User: The target is the Type IV secretion protein Rhs from Fusobacterium: MTFGEEIENEIKEFVSRTEDIYYFPDSNYGVEYLNNNFSFLGTKINLSKENNYINYNFKKNNFLDMIKFFEFKKIKEEILASNEIHYIGDGITNSELVFSGKDFLKVLKFLFENIPEHHYFFDENRRWCLLIATEGWIAYGEKSIKK

The starting design is a 94-residue minibinder: PSPEEQIEEVARRLGAALGADADEVASHFRTGLENPAKGAKALSHLVGEKLTAHPGRASWEQIEAIFQASDDALLRFLLDVLEAVVFDFYRRRA

Co-folded model of the target and the binder:
Amino acid sequence: MTFGEEIENEIKEFVSRTEDIYYFPDSNYGVEYLNNNFSFLGTKINLSKENNYINYNFKKNNFLDMIKFFEFKKIKEEILASNEIHYIGDGITNSELVFSGKDFLKVLKFLFENIPEHHYFFDENRRWCLLIATEGWIAYGEKSIKK
Amino acid sequence: PSPEEQIEEVARRLGAALGADADEVASHFRTGLENPAKGAKALSHLVGEKLTAHPGRASWEQIEAIFQASDDALLRFLLDVLEAVVFDFYRRRA
Repeated sequence: MTFGEEIENEIKEFVSRTEDIYYFPDSNYGVEYLNNNFSFLGTKINLSKENNYINYNFKKNNFLDMIKFFEFKKIKEEILASNEIHYIGDGITNSELVFSGKDFLKVLKFLFENIPEHHYFFDENRRWCLLIATEGWIAYGEKSIKK
Repeated sequence: PSPEEQIEEVARRLGAALGADADEVASHFRTGLENPAKGAKALSHLVGEKLTAHPGRASWEQIEAIFQASDDALLRFLLDVLEAVVFDFYRRRA
């Protein structure tokens, strides 16, 4: 069993213990969505030109410090209003998770503690994108309506 | 050094440390410059496979030094995800 397979099995096990979290074995949708809808500066997604952009730094590997970002009123309200949040990682995992805002913190805690990669979340209908980078920062932005 | 020169250097050192083909490693870095998520996944899987196959070939400190030697902003994000993968592998085996 490769290390990647080990990590993917942990995701499957997590999903099996939950309701209303949907597992897809490949992340092609999320990868294409991010690449088609957002700018990258080199290999790093660049949300700084998007509406309602927020950059937040937290102590690397510190969940309690990281989670404070989600206490911001704007962020909390936007996530709770989201009916279809997509998750992809940009590293060792191949899967995509789909769930609603009520499950966001549960999914976030699992991913932050167990899955070693940059974490992308997005809601296509509400147009927001969120990146939690392994080195200890969060970027949030909302895709502007063209025109 | 240019992003291409840094890719060649990192790929050579990482390939030697992990027992991977340097040209294959470099190829995935180049993919990451055009499609970051795709390149990062390819690199992460390759690294994970080699760590599993050759778990004692290199220490965490040897591999960490390779990641820290590059300061190129175009590559830094890819290297940060690889560092997380490698660190977690060693953490789980400790």

Where do they meet?

Expert: Mainly along two binder helices. Helix 3 lies against target Val31, Phe40 and the loop from Asp90 to Asn94. Helix 5 runs from target Thr43 past Pro116 to Phe3. All structures and binding outcomes here are computed predictions, not measurements.

User: What does Leu78→Phe do in the first trial?

Expert: It is predicted to bind far more weakly than the start, which remains the baseline. Leu78 in helix 5 rests against target Thr43. The larger ring may not fit these surroundings, but the variant cannot be placed reliably.

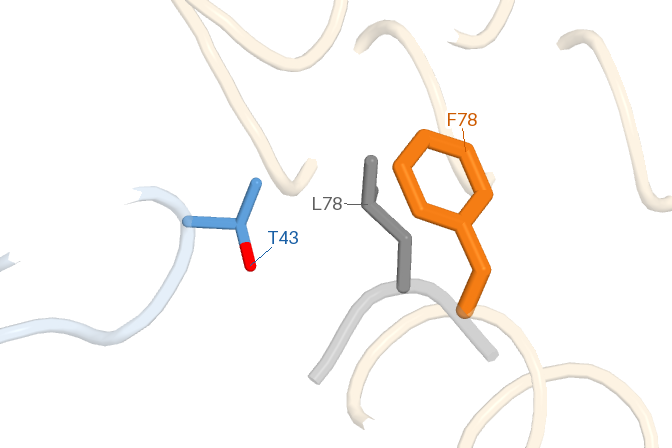
Leu78→Phe overlaid on the earlier pose near target Thr43, with the old side chain gray, the new one orange and the target blue. In every panel, a dashed line is a polar contact in that particular model; only those that persist from model to model count as bonds in the text.

User: And Asn35→Ser with Phe77→Gln?

Expert: The pair is predicted to be damaging and is dropped. The binder's loop residue Asn35 hydrogen-bonds to the target's own Asn35, while Phe77 in helix 5 touches target Thr43, Lys44, His118, Leu131 and Trp137. The new contacts are uncertain, and neither substitution can be blamed alone.

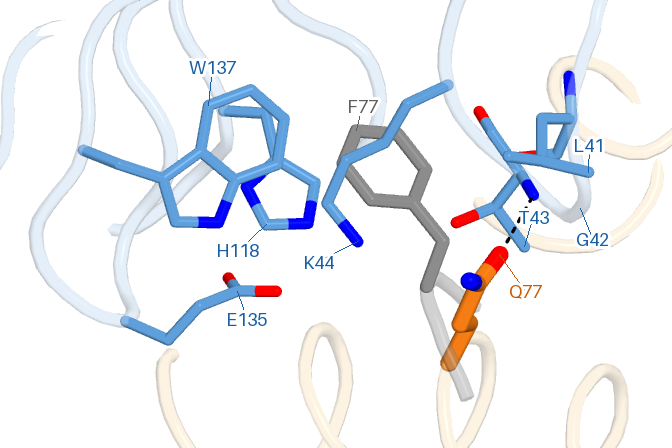
Phe77→Gln with target Thr43, Lys44, His118 and Trp137.

User: What about Leu74→Val?

Expert: Weaker binding is predicted, so leucine stays. From helix 5, Leu74 touches target Gly42, and its backbone hydrogen-bonds to target Thr43. Valine's shorter reach or poorer suitability for helices could matter, though there is no dependable pose to check.

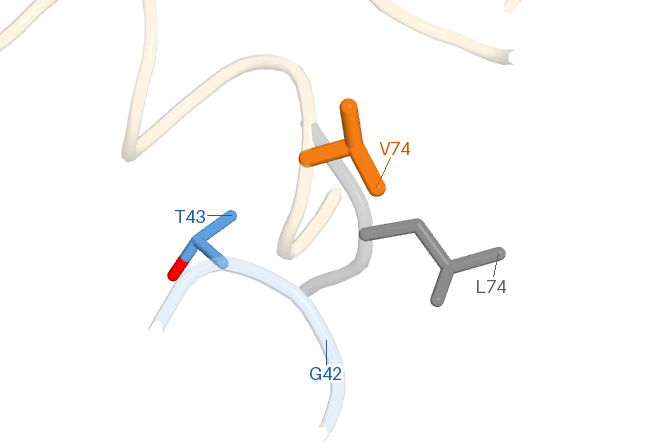
Leu74→Val beside target Gly42 and Thr43.

User: How do Ala37→Ile and Lys38→Arg fare together?

Expert: This variant is predicted to bind far more tightly and becomes the baseline. Both positions lie in helix 3. Ala37 reaches only target Val31, whereas isoleucine also meets Leu34, Phe40, Ile88, Asp90 and Tyr120, filling a largely hydrophobic pocket. Lys38 has no consistent partner, but arginine hydrogen-bonds to target Asn28, lies against Val31 and forms a salt bridge with Glu32. Burial and charge pairing may both help, and the trial does not separate them.

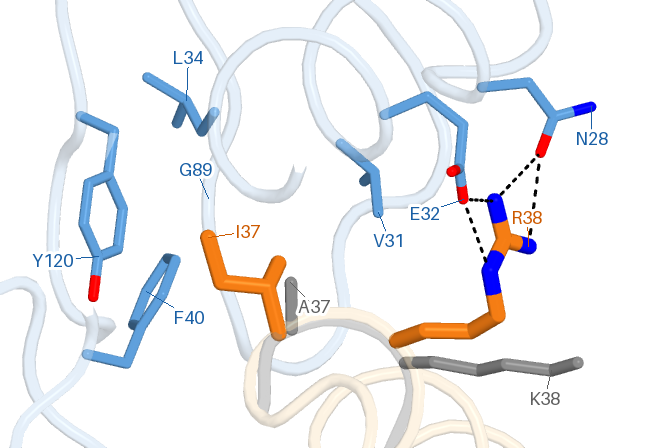
Ala37→Ile and Lys38→Arg among target Asn28, Val31, Glu32, Leu34, Phe40 and Tyr120.

User: What happens with Arg93→Tyr?

Expert: It is predicted to be tolerated, without a gain, so the baseline stands. At the end of helix 5, arginine's salt bridge with target Glu6 gives way to a hydrogen bond with that residue and packing against it and target Phe3, apparently an even trade.

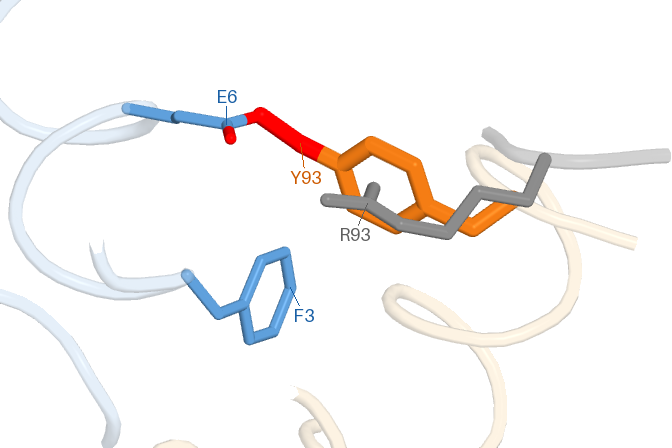
Arg93→Tyr near target Phe3 and Glu6.

User: And Phe89→Asn?

Expert: The design is predicted to bind more weakly and is set aside. Phe89 in helix 5 leans on target Phe3, while asparagine only grazes Phe3 and Pro116. A small polar amide probably cannot replace the contact between two aromatic rings.

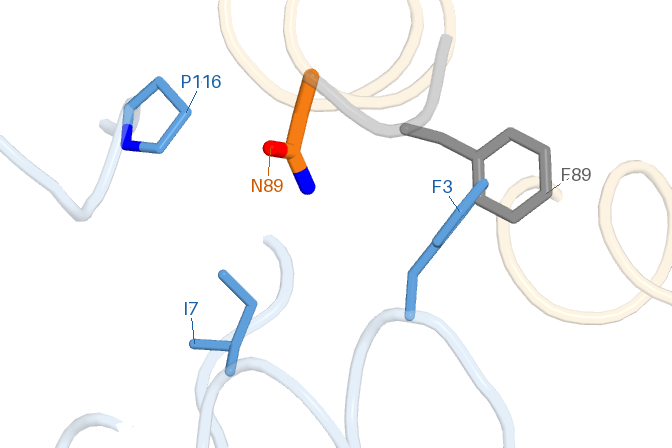
Phe89→Asn with target Phe3, Ile7 and Pro116.

User: What does Phe77→Leu do?

Expert: This substitution is predicted to be advantageous and is carried forward. In the baseline, the ring contacts target Thr43, Lys44 and His118; leucine contacts just Gly42. Binder Asp80 also gains a salt bridge with target Lys44, so removing the ring may give that lysine room to pair.

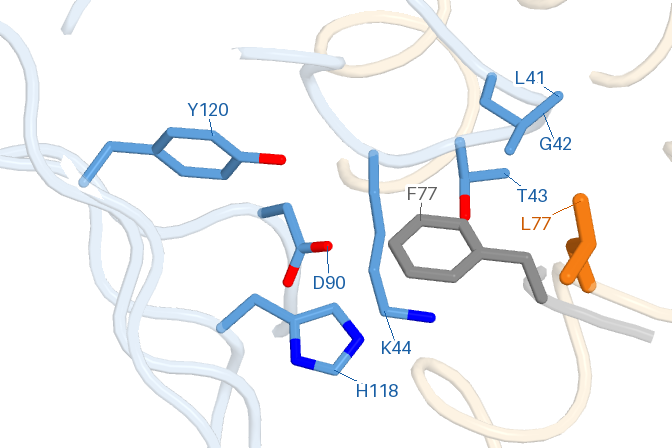
Phe77→Leu amid target Gly42, Thr43, Lys44 and His118.

User: How about Lys41→His?

Expert: Much weaker binding is predicted, and lysine is retained. From helix 3, Lys41 lies along target Val31 and Asp90 and hydrogen-bonds to the backbone of Gly89 and Thr93. Histidine keeps the Gly89 bond and Asp90 packing, but loses Val31, Thr93 and a backbone-to-backbone bond with Asp90. Its short, rigid ring seems unable to span this target loop as lysine does.

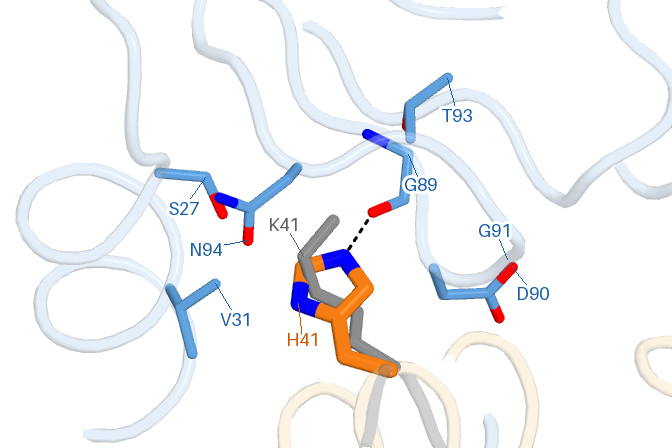
Lys41→His with target Val31, Gly89, Asp90 and Thr93.

User: And Pro36→Ser?

Expert: It is predicted to be damaging, so the baseline holds. Proline, at the start of helix 3, sits against target Phe40 and Thr43. Serine still touches Thr43 and adds a hydrogen bond to its backbone, but leaves Phe40. The nonpolar contact, or proline's rigidity, appears to be worth more than that bond.

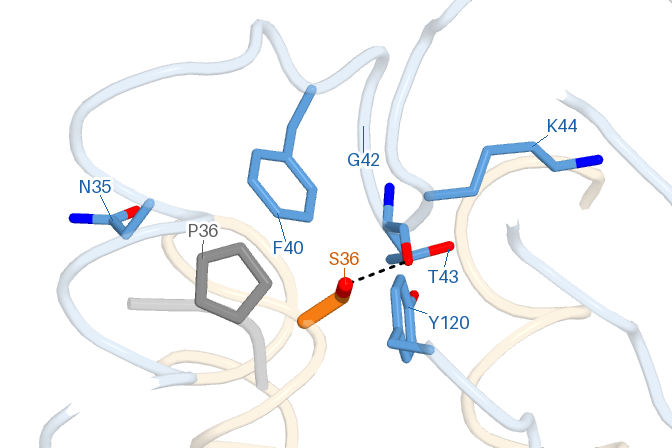
Pro36→Ser near target Phe40 and Thr43.

User: What comes of Val85→Glu?

Expert: The variant is predicted to bind far more weakly and is discarded. Val85 in helix 5 nestles against target Phe3 and Ile92. Glutamate instead forms a salt bridge with target Lys60 and a hydrogen bond with Asn61, while binder Ala84 loses target Pro116. A charge probably suits this hydrophobic patch poorly, even when it finds polar partners elsewhere.

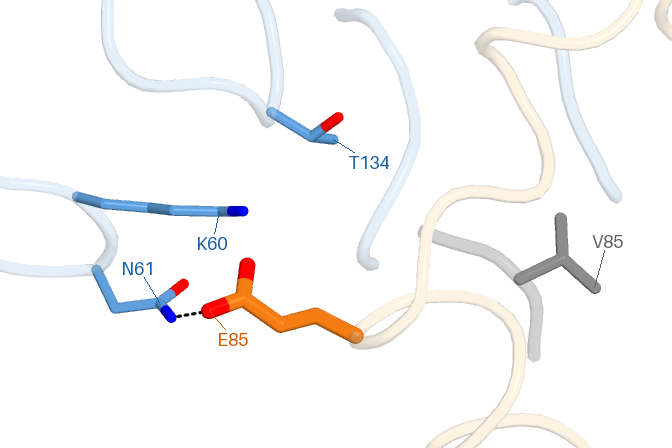
Val85→Glu with target Lys60, Asn61 and Thr134, the old binder overlaid on the new pose.

User: What about Leu77→Ser?

Expert: With serine the design is predicted to bind more tightly, making it the baseline. Leucine touches only target Gly42. Serine keeps that contact, reaches target Thr43, and hydrogen-bonds to both its backbone and its side chain. A small hydroxyl group seems to match this loop's polar groups better than hydrophobic bulk does.

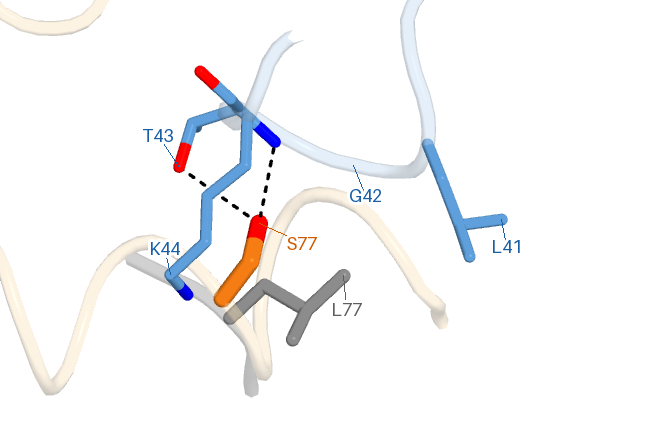
Leu77→Ser beside target Leu41, Gly42, Thr43 and Lys44.

User: What if Leu78→Phe now comes with Phe87→Glu?

Expert: Together they are predicted to be tolerated, but neither is kept. Phe78 touches target Thr43 as leucine does, and position 87, also in helix 5, has no lasting target contact with either side chain. Leu78→Phe alone carries a large predicted penalty in the starting design, so context evidently matters. The contacts do not show whether Glu87 or the intervening substitutions make the difference.

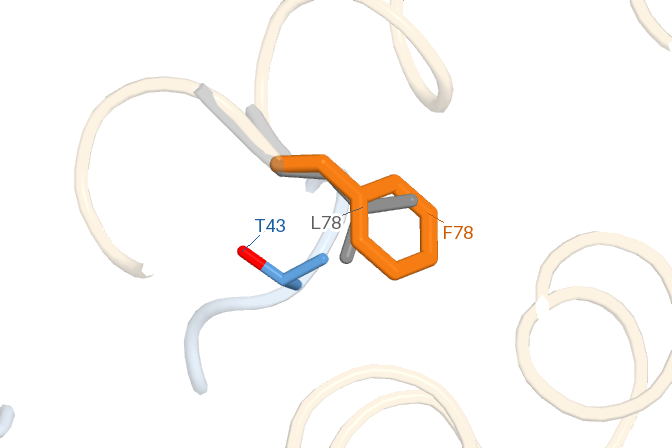
Leu78→Phe next to target Thr43.

User: And His45→Gln?

Expert: Predicted binding is about the same, and histidine stays. Both side chains reach from helix 3 to touch target Ile92 and hydrogen-bond to its backbone. Glutamine gives up the contact with target Asn94, but its amide seems an adequate substitute as a hydrogen-bond partner.

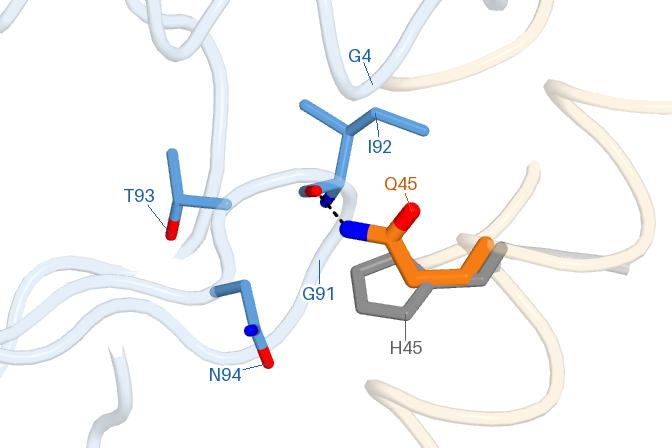
His45→Gln with target Ile92, Thr93 and Asn94.

User: How does His45→Leu do alongside Arg92→Phe?

Expert: This pair is predicted to be severely damaging and is dropped. Leucine still touches target Ile92 but loses the hydrogen bond and the Asn94 contact. Arg92 in helix 5 lies against target Phe3 and Ile7, pairs with Glu10 and hydrogen-bonds to the backbone of Asn114; phenylalanine merely brushes target Glu113. Lost polar contacts are a plausible cause, though the share of each substitution is unknown.

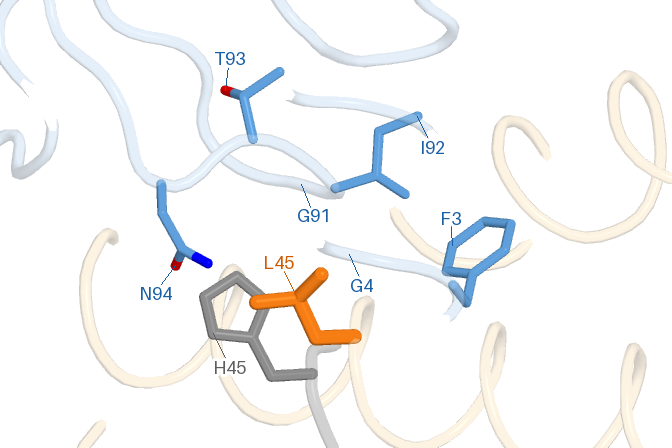
His45→Leu near target Phe3, Ile92 and Asn94.

User: What about Glu34→Thr with Ile37→Val?

Expert: They are predicted to be tolerated, leaving the baseline unchanged. Binder position 34, in helix 2, bonds to target Asn35 through its own backbone, which threonine does too. Val37 retains target Phe40, Asp90 and Tyr120 while losing Leu34 and Ile88, suggesting that a somewhat smaller branched residue fills enough of the pocket.

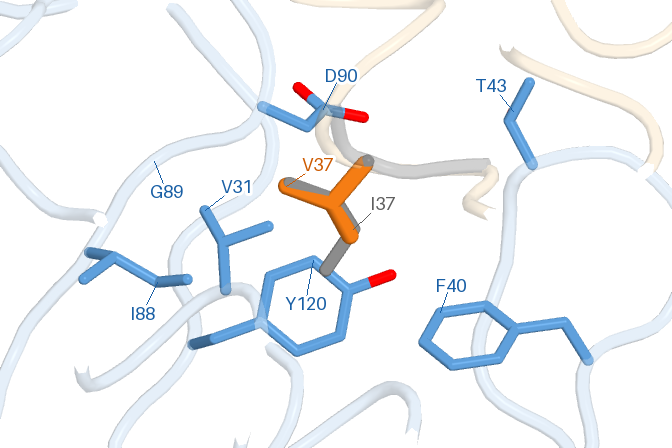
Ile37→Val among target Phe40, Ile88, Asp90 and Tyr120.

User: And Ala84→Pro?

Expert: Little change in binding is predicted, so alanine remains. Ala84 touches target Pro116, and proline adds target Thr134. Proline often strains a helix, so the extra contact might offset a cost to helix 5.

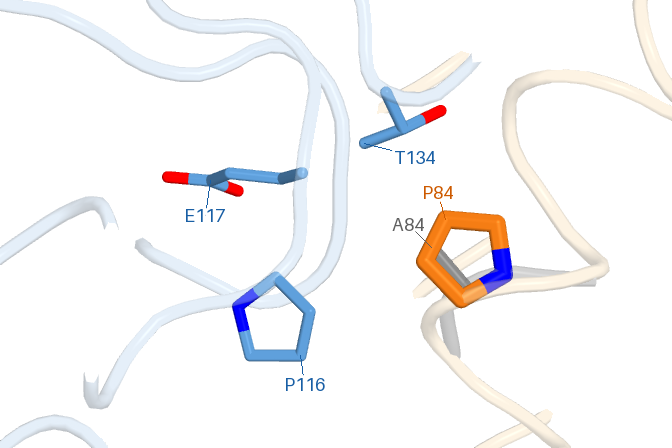
Ala84→Pro with target Pro116, Glu117 and Thr134.

User: What does Leu74→Phe do?

Expert: It is predicted to be neutral and is not adopted. In this baseline Leu74 only skims target Gly42 and Thr43, and the ring rests on both more fully. Given the earlier loss with valine, this position may accept bulk more readily than branching next to the backbone.

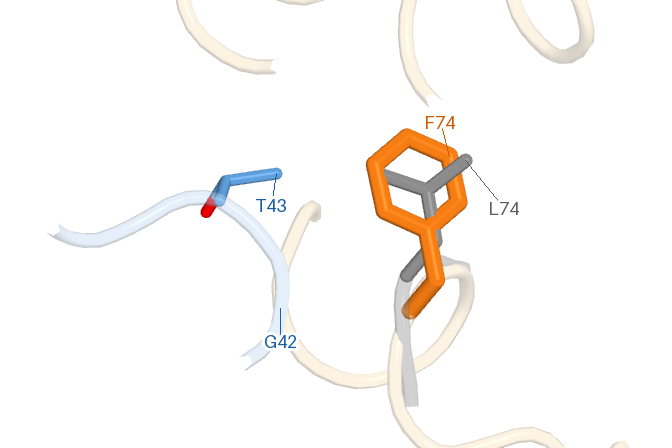
Leu74→Phe beside target Gly42 and Thr43.

User: Which design ranks best overall?

Expert: The one carrying Ala37→Ile, Lys38→Arg and Phe77→Ser, the last by way of leucine. It is predicted to bind far more tightly than the start, with a confidently modelled interface.

Its sequence is: PSPEEQIEEVARRLGAALGADADEVASHFRTGLENPIRGAKALSHLVGEKLTAHPGRASWEQIEAIFQASDDALLRSLLDVLEAVVFDFYRRRA

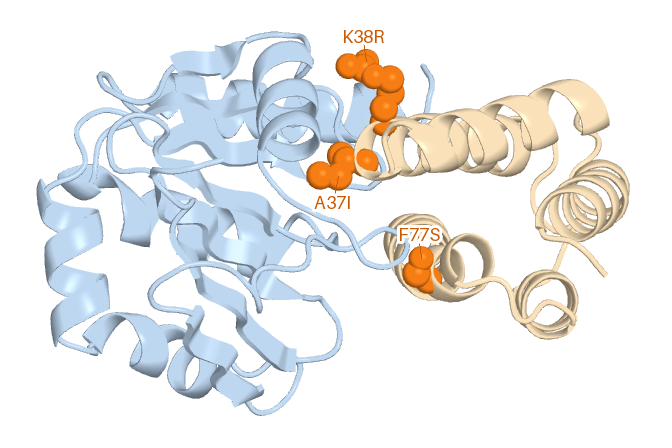
The whole final complex, with the target pale blue, the binder pale orange and side chains that differ from the start as orange spheres.

User: So what does this target want from a binder?

Expert: On helix 3, the predictions favor a branched hydrophobic residue at 37 for the pocket around target Phe40 and Tyr120, together with Arg38 facing target Glu32. They also favor proline at 36, lysine at 41 to reach the target backbone at Gly89 and Thr93, and histidine or glutamine at 45 to bond with target Ile92.

On helix 5, they favor a small hydrogen-bonding serine at 77 against target Thr43, nonpolar Val85 and Phe89 around target Phe3, and probably Arg92 opposite target Glu10. Binder positions 84 and 93 allow some variation.

The predictions argue against an acidic residue at 85, histidine at 41, small polar residues at 36 or 89, and making 45 and 92 hydrophobic together. Valine at 74 and phenylalanine at 78 are also disfavored, at least in the starting design.